# Minibinder variants against a histidine phosphotransferase

The target is a histidine phosphotransferase from Desulfuromonadia.

Target sequence: MDQTKQKRHTVSIDPELMDIVPTFLEYRWQDVASLQDALAHEDPCLIRKIAHNLRGAGKSFGFGAVTGIGMRLERAALTGNWSRISKFIDLLIEYLERVQPVSGR

Starting binder sequence: SSPSLEAALEALKDEASLEAMKRRYVGFPRLYALVDLVQDLNQKGEEVPENLKKLFLKLLKRAQAAMASGGTEQ

Folding the sequences together gives this model.
Amino acid sequence: MDQTKQKRHTVSIDPELMDIVPTFLEYRWQDVASLQDALAHEDPCLIRKIAHNLRGAGKSFGFGAVTGIGMRLERAALTGNWSRISKFIDLLIEYLERVQPVSGR
Amino acid sequence: SSPSLEAALEALKDEASLEAMKRRYVGFPRLYALVDLVQDLNQKGEEVPENLKKLFLKLLKRAQAAMASGGTEQ
């Protein structure tokens, strides 16, 4: 079976916001880089701060998966579980690589 | 007027003004989302792109008109 035919992560976005979605996603990729750096420095306070921002950004733009990953990262940082933090950063990367914003009407 | 538009764009640089806008315009989800993105850009030290400024002014004007309409009917 061709794996490229697996369903992408479609998300319905308000049509008036579609023009700025590339900008929104660009800054989510910056969050990935910041999380990777914070993980490398074992800085759980910074990870919690970035994760909290992901929650808010996801909620505001309607990217529910981003919100959910942010919540999981926040929880993993509270317990100092570096393996889970790494896993959830990877999950965010996979989501951002596959997300397909579509105009909602 | 022109000074009002300049004041609105200057408010995008002020965190307290942005927080006040989010509270005032909670009933306007498009505008709320833009303000939230501006806060994110400011936190990252990035300039607000022109297309975002343009959409912000459009949505702000729409929200203000809707609120003024409700108020003038009283």

All structures and changes in binding described here are computed by a model, not measured.

## Mutant 1: Leu55His

Problem: Leu55, on binder helix 4, lightly touches target Glu16, Leu17 and Ile20. Is the Leu55His mutant predicted to bind more tightly than the running best, the starting design?

Solution: No; predicted binding is weaker. Histidine hydrogen-bonds to target Asp19 and the Glu16 backbone and packs against Ile20, but binder Arg30 loses its salt bridge to Glu16. The new bonds may not repay that loss and the cost of partly burying a polar ring.

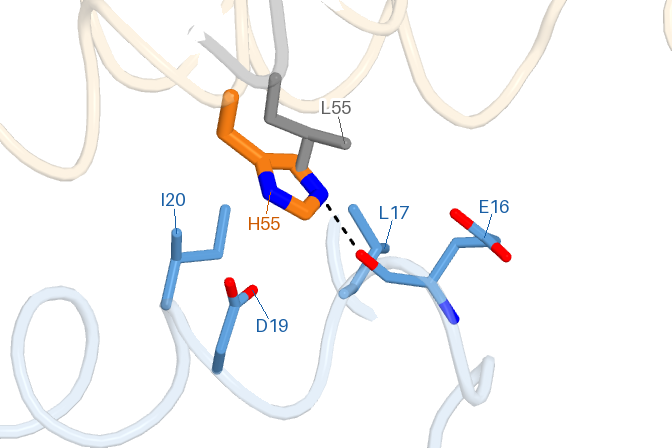
Leu55His, with the old side chain in gray, the new one in orange, and target Glu16, Leu17, Asp19 and Ile20 in blue. These views use one predicted model apiece and draw its polar contacts as dashes; some don't hold up in repeat predictions, and the text doesn't count them.

## Mutant 2: Gln43Glu

Problem: Gln43, on binder helix 3, grazes target Lys49 and Asn53. Is Gln43Glu predicted to be a poorer binder than the running best?

Solution: No, an equivalent binder in the model, and it is not kept. Glutamate forms a salt bridge with target Lys49, but water probably competes well with an ion pair at the interface's edge.

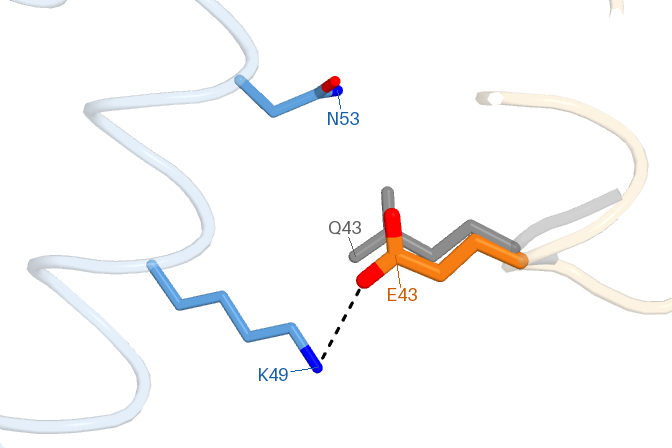
Gln43Glu beside target Lys49 and Asn53.

## Mutant 3: Leu52Ile

Problem: Leu52, on binder helix 4, just reaches target Ile20. If Leu52Ile were built, would it be expected to beat the running best?

Solution: Probably not; they are predicted to be even, so leucine stays. Isoleucine rests against target Ile20, while binder Leu34 loses its packing there. One hydrophobic contact seems to be traded for another.

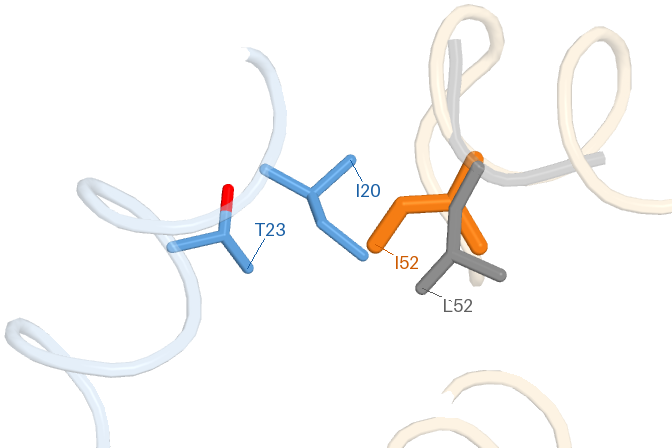
Leu52Ile with target Ile20 and Thr23.

## Mutant 4: Leu34Val

Problem: Leu34, on binder helix 3, lies against target Leu17 and Ile20. Does Leu34Val bind more tightly than the running best in the model?

Solution: Yes, it is predicted to bind more tightly, and it becomes the running best. Valine only brushes those two residues, while binder Asn51 gains a hydrogen bond to the backbone of target Asp19. The shorter side chain may let helix 4 settle more favorably against the target.

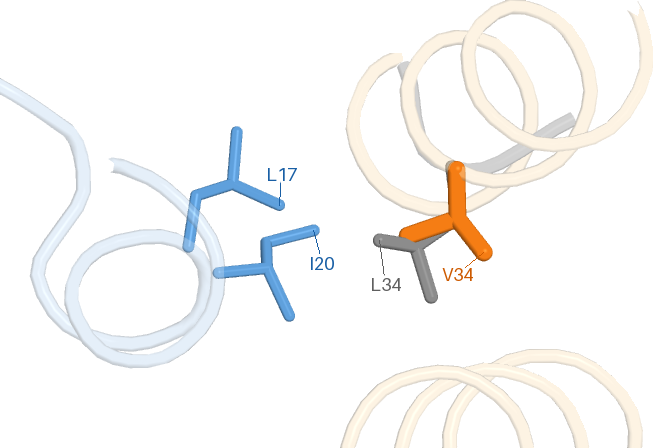
Leu34Val with target Leu17 and Ile20.

## Mutant 5: Ala33Gly

Problem: Ala33, on binder helix 3, nestles against target Ser60 and Phe61. Is Ala33Gly computed to be a poorer binder than the running best?

Solution: Yes, a poorer one in the model. Glycine keeps only faint contact with both, and despite some new packing elsewhere, binder Arg30 and Lys44 lose packing against target Glu16 and Gln30, respectively. Removing the methyl group likely leaves a gap and makes the helix more flexible.

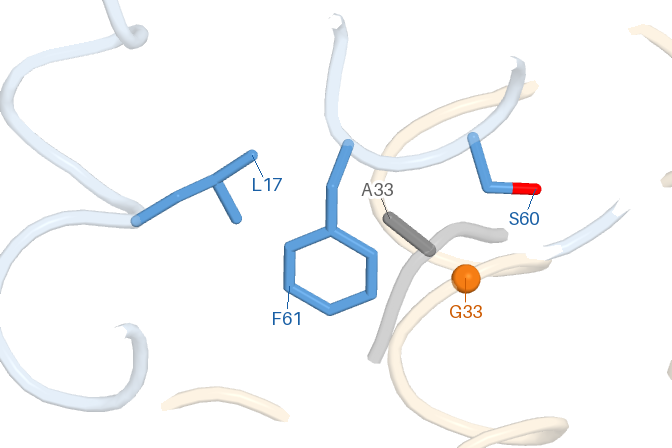
Ala33Gly near target Leu17, Ser60 and Phe61.

## Mutant 6: Ala33Val

Problem: Binder Ala33 still sits against target Ser60 and Phe61. Assuming Ala33Val were built, would it be expected to outdo the running best?

Solution: Probably not; it is predicted to fall far short. Valine keeps both contacts and adds target Leu17, so the contacts alone do not explain the drop. Together with the glycine result, this suggests a space sized for a methyl group, which a branched side chain crowds.

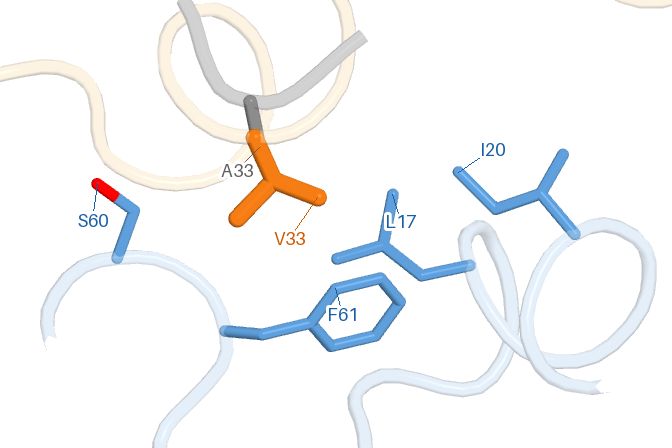
Ala33Val among target Leu17, Ile20, Ser60 and Phe61.

## Mutant 7: Asp36Thr

Problem: Asp36, on binder helix 3, skims target Gly56, Ala57 and Ser60. Is Asp36Thr predicted to bind more tightly than the running best?

Solution: No; modelled binding is weaker. Threonine packs against target Ala57, and its neighbors gain some packing too. However, binder Lys44 loses its salt bridge to target Asp31, and binder Glu46 comes off target Tyr27. The lost ion pair may outweigh the gains.

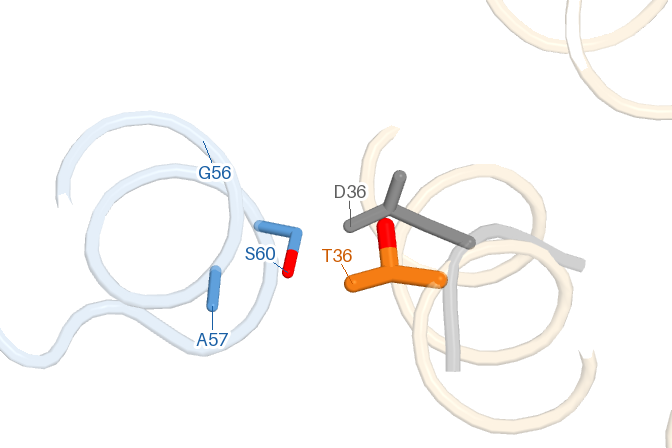
Asp36Thr facing target Gly56, Ala57 and Ser60.

## Mutant 8: Asp40Asn

Problem: Asp40, on binder helix 3, forms a salt bridge with target Arg28 and lies near the negative Asp31. Is Asp40Asn predicted to be a poorer binder than the running best?

Solution: Yes, a far poorer one in the model. Asparagine hydrogen-bonds to target Arg28 and leans on Tyr27, but the salt bridge is gone, as is that between binder Lys44 and target Asp31. Since the side chain hardly changes size, its charge is probably what matters.

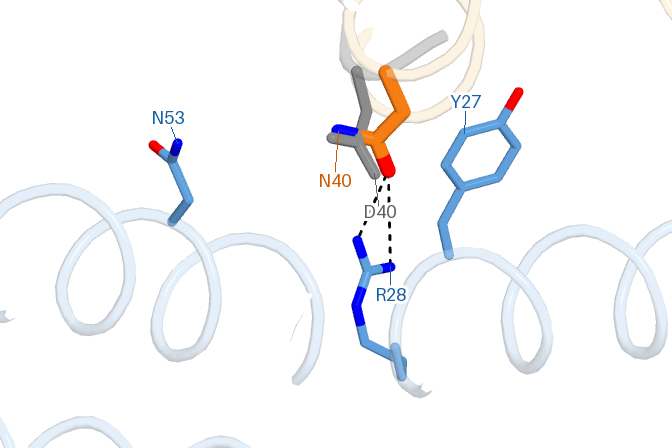
Asp40Asn with target Tyr27, Arg28 and Asn53.

## Mutant 9: Asn51Trp

Problem: Asn51, on binder helix 4, hydrogen-bonds to the backbone of target Asp19. If built, would Asn51Trp be expected to beat the running best?

Solution: Probably not; predicted binding is much weaker. Tryptophan lies against target Asp19 and Ile20 without the hydrogen bond. Binder Leu37 shifts from target Phe61 toward Thr23 and Tyr27, and binder Leu52 loses its packing with target Ile20, suggesting that the bulky ring displaces the helices.

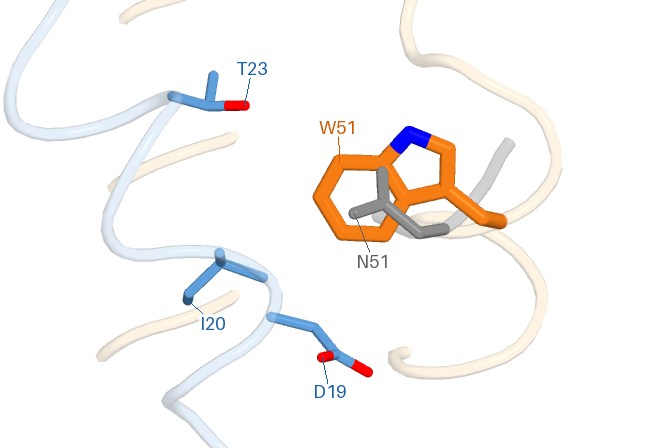
Asn51Trp beside target Asp19, Ile20 and Thr23.

## Mutant 10: Leu52Ile

Problem: With Val34 in the binder, its Leu52 packs against target Ile20. Is Leu52Ile predicted to bind more tightly than the running best in this setting?

Solution: No, predicted binding is essentially unchanged, and leucine stays. Isoleucine reaches target Ile20 and Thr23, but binder Asn51 loses its bond to the target Asp19 backbone. Gains and losses again appear to cancel.

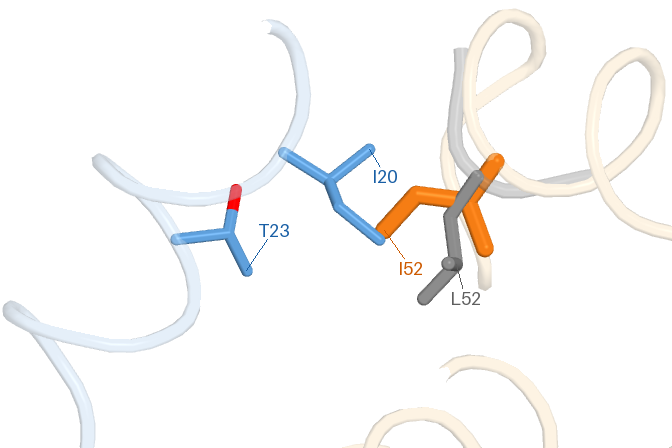
Leu52Ile next to target Ile20 and Thr23.

## Mutant 11: Leu52Trp

Problem: Binder Leu52 rests on target Ile20. Is Leu52Trp modelled as a poorer binder than the running best?

Solution: Yes, it is predicted to be much poorer. Tryptophan spreads across target Ile20, Thr23, Phe24 and Tyr27, and no contact is lost to account for the result. A position that accepts leucine or isoleucine may hold this large, rigid ring only under strain.

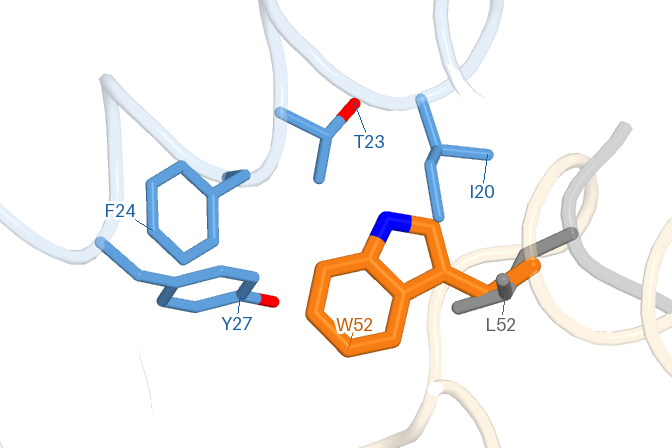
Leu52Trp with target Ile20, Thr23, Phe24 and Tyr27.

## Mutant 12: Asp36Tyr

Problem: Binder Asp36 makes glancing contact with target Gly56, Ala57 and Ser60. Assuming Asp36Tyr were built, would it be expected to surpass the running best?

Solution: Probably not; it falls short in the model. Tyrosine packs along target Asn53, Gly56 and Ala57 and hydrogen-bonds to the Asn53 backbone. As with threonine, binder Lys44 loses its bridge to target Asp31 and binder Glu46 leaves target Tyr27, so the cost may arise away from position 36.

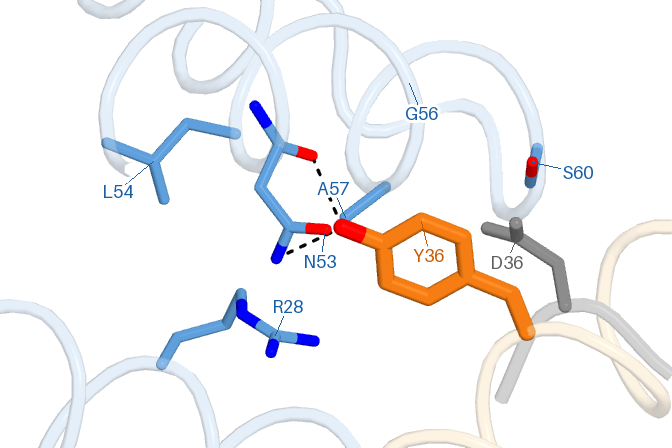
Asp36Tyr with target Arg28, Asn53, Leu54, Gly56, Ala57 and Ser60.

## Mutant 13: Arg62Tyr

Problem: Arg62, on binder helix 4, forms a salt bridge with target Glu16. Is Arg62Tyr predicted to bind more tightly than the running best?

Solution: No; computed binding is weaker. Tyrosine finds no lasting partner on the target. Binder Arg30 also loses its bridge to target Glu16, and binder Asn51 its bond to the target Asp19 backbone. The positive charge probably helps secure this end of the interface.

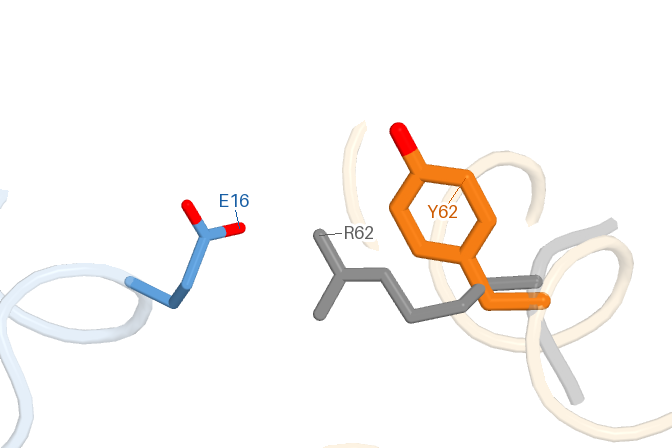
Arg62Tyr and target Glu16.

## Mutant 14: Asp40Leu

Problem: Binder Asp40 pairs with target Arg28, close to Asp31. Is Asp40Leu predicted to be a poorer binder than the running best?

Solution: Yes, far poorer in the model. The mutant cannot be placed reliably on the target, so its contacts are unknown. Leucine can form neither a salt bridge nor a side-chain hydrogen bond, which likely makes it a poor match for these charged surroundings.

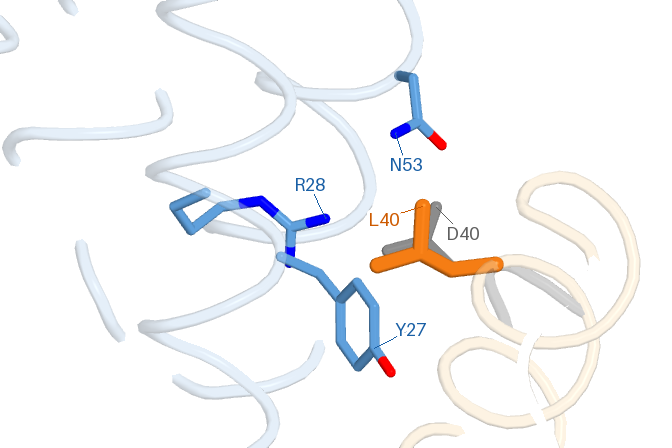
Asp40Leu laid onto the earlier design's pose, with target Tyr27, Arg28 and Asn53.

## Mutant 15: Glu46Gly

Problem: Glu46, in the loop between binder helices 3 and 4, leans on target Tyr27. If Glu46Gly were built, would it be expected to beat the running best?

Solution: Most likely, yes. Predicted binding improves, and the replacement joins Leu34Val in the running best. Glycine scarcely reaches target Tyr27, while binder Leu37 gains packing against target Phe24. A more flexible loop may help the helices seat, and shedding a negative charge may suit a surface with several acidic residues.

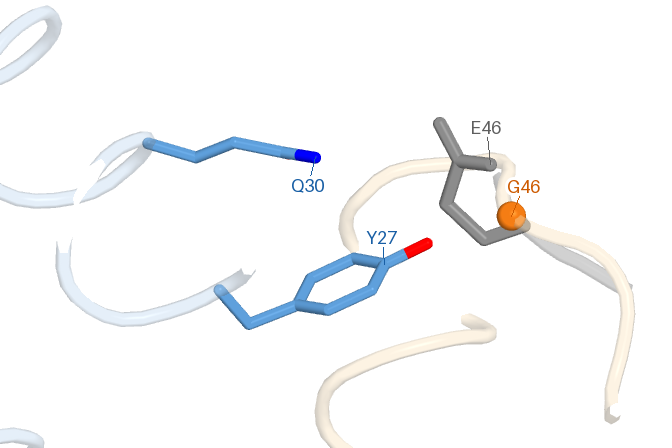
Glu46Gly near target Tyr27 and Gln30.

## Mutant 16: Asp40Tyr

Problem: Binder Asp40 retains its salt bridge to target Arg28, near Asp31. Is Asp40Tyr predicted to bind more tightly than the running best?

Solution: No; predicted binding is far weaker. Tyrosine hydrogen-bonds to target Arg28 and Asp31 and packs against both and Asn53, while binder Leu41 and Lys44 lose packing with target Thr23 and Tyr27, respectively. All three replacements here remove the negative charge, their likeliest shared fault.

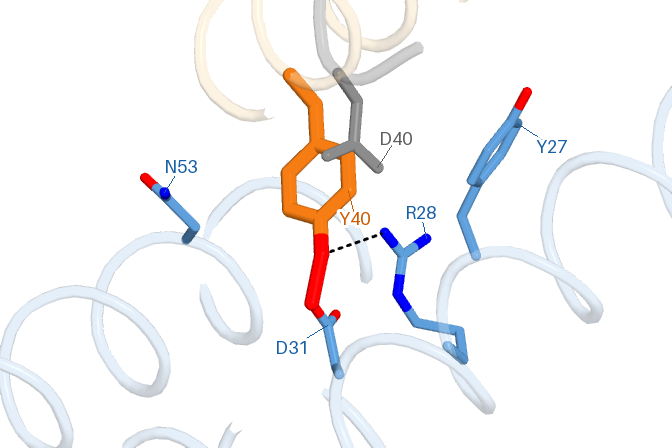
Asp40Tyr among target Tyr27, Arg28, Asp31 and Asn53.

## Mutant 17: Asp36Tyr

Problem: In the binder carrying Gly46, Asp36 still grazes target Gly56, Ala57 and Ser60. Is Asp36Tyr predicted to be a poorer binder than the running best?

Solution: No, an equivalent one in the model, and it is not kept. Tyrosine hydrogen-bonds to target Asn53 and the Asn53 and Ala57 backbones, and packs against Gly56 and Ala57. This time binder Lys44 keeps its bridge to target Asp31, which may explain why the earlier penalty disappears.

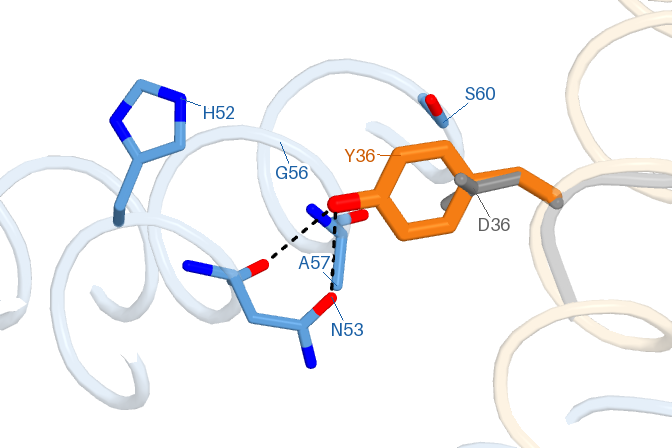
Asp36Tyr with target His52, Asn53, Gly56, Ala57 and Ser60.

## The final design: Leu34Val/Glu46Gly

The best design overall is Leu34Val/Glu46Gly. It is predicted to bind far better than the start, and its interface is modelled with confidence.

Final sequence: SSPSLEAALEALKDEASLEAMKRRYVGFPRLYAVVDLVQDLNQKGGEVPENLKKLFLKLLKRAQAAMASGGTEQ

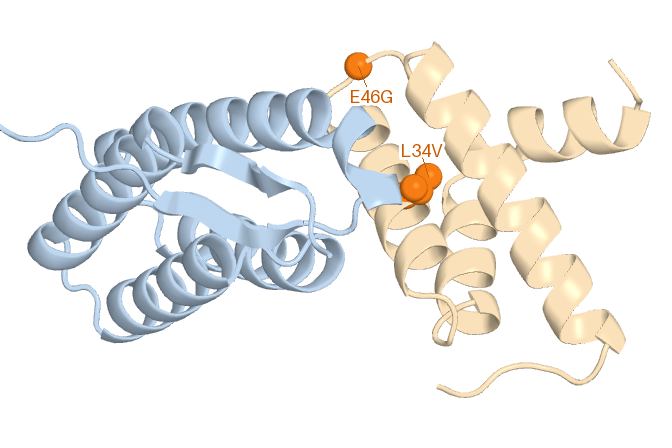
The final complex, with the target in pale blue, the binder in pale orange, and Leu34Val/Glu46Gly as orange spheres.

## What this target wants from a binder

The predictions favor a hydrophobic center flanked by matching charges. On one flank, binder Asp40 pairs with target Arg28, and binder Lys44 with target Asp31. Every uncharged replacement tried at position 40 carries a large predicted penalty. On the other flank, binder Arg30, Lys58 and Arg62 offer positive charges to target Glu16, with Arg30 also reaching target Asp14.

In the center, the predictions favor small to medium aliphatic side chains. Binder Ala33 fits against target Ser60 and Phe61, where neither glycine nor valine does as well. Binder Leu37 covers target Phe24 and Phe61, binder Leu41 meets target Thr23 and Tyr27, and binder Leu52 and Leu55 share target Ile20. The model also prefers valine to leucine at binder position 34, glycine to glutamate at 46, and a hydrogen-bonding asparagine to tryptophan at 51.

The predictions argue against tryptophan at binder position 51 or 52, histidine at 55, removing the charge at 40 or 62, and replacements at 36 that disturb the Lys44 salt bridge. Added contacts alone are a poor guide: both replacements that improve predicted binding shorten a side chain, and each comes with a new contact elsewhere in the interface.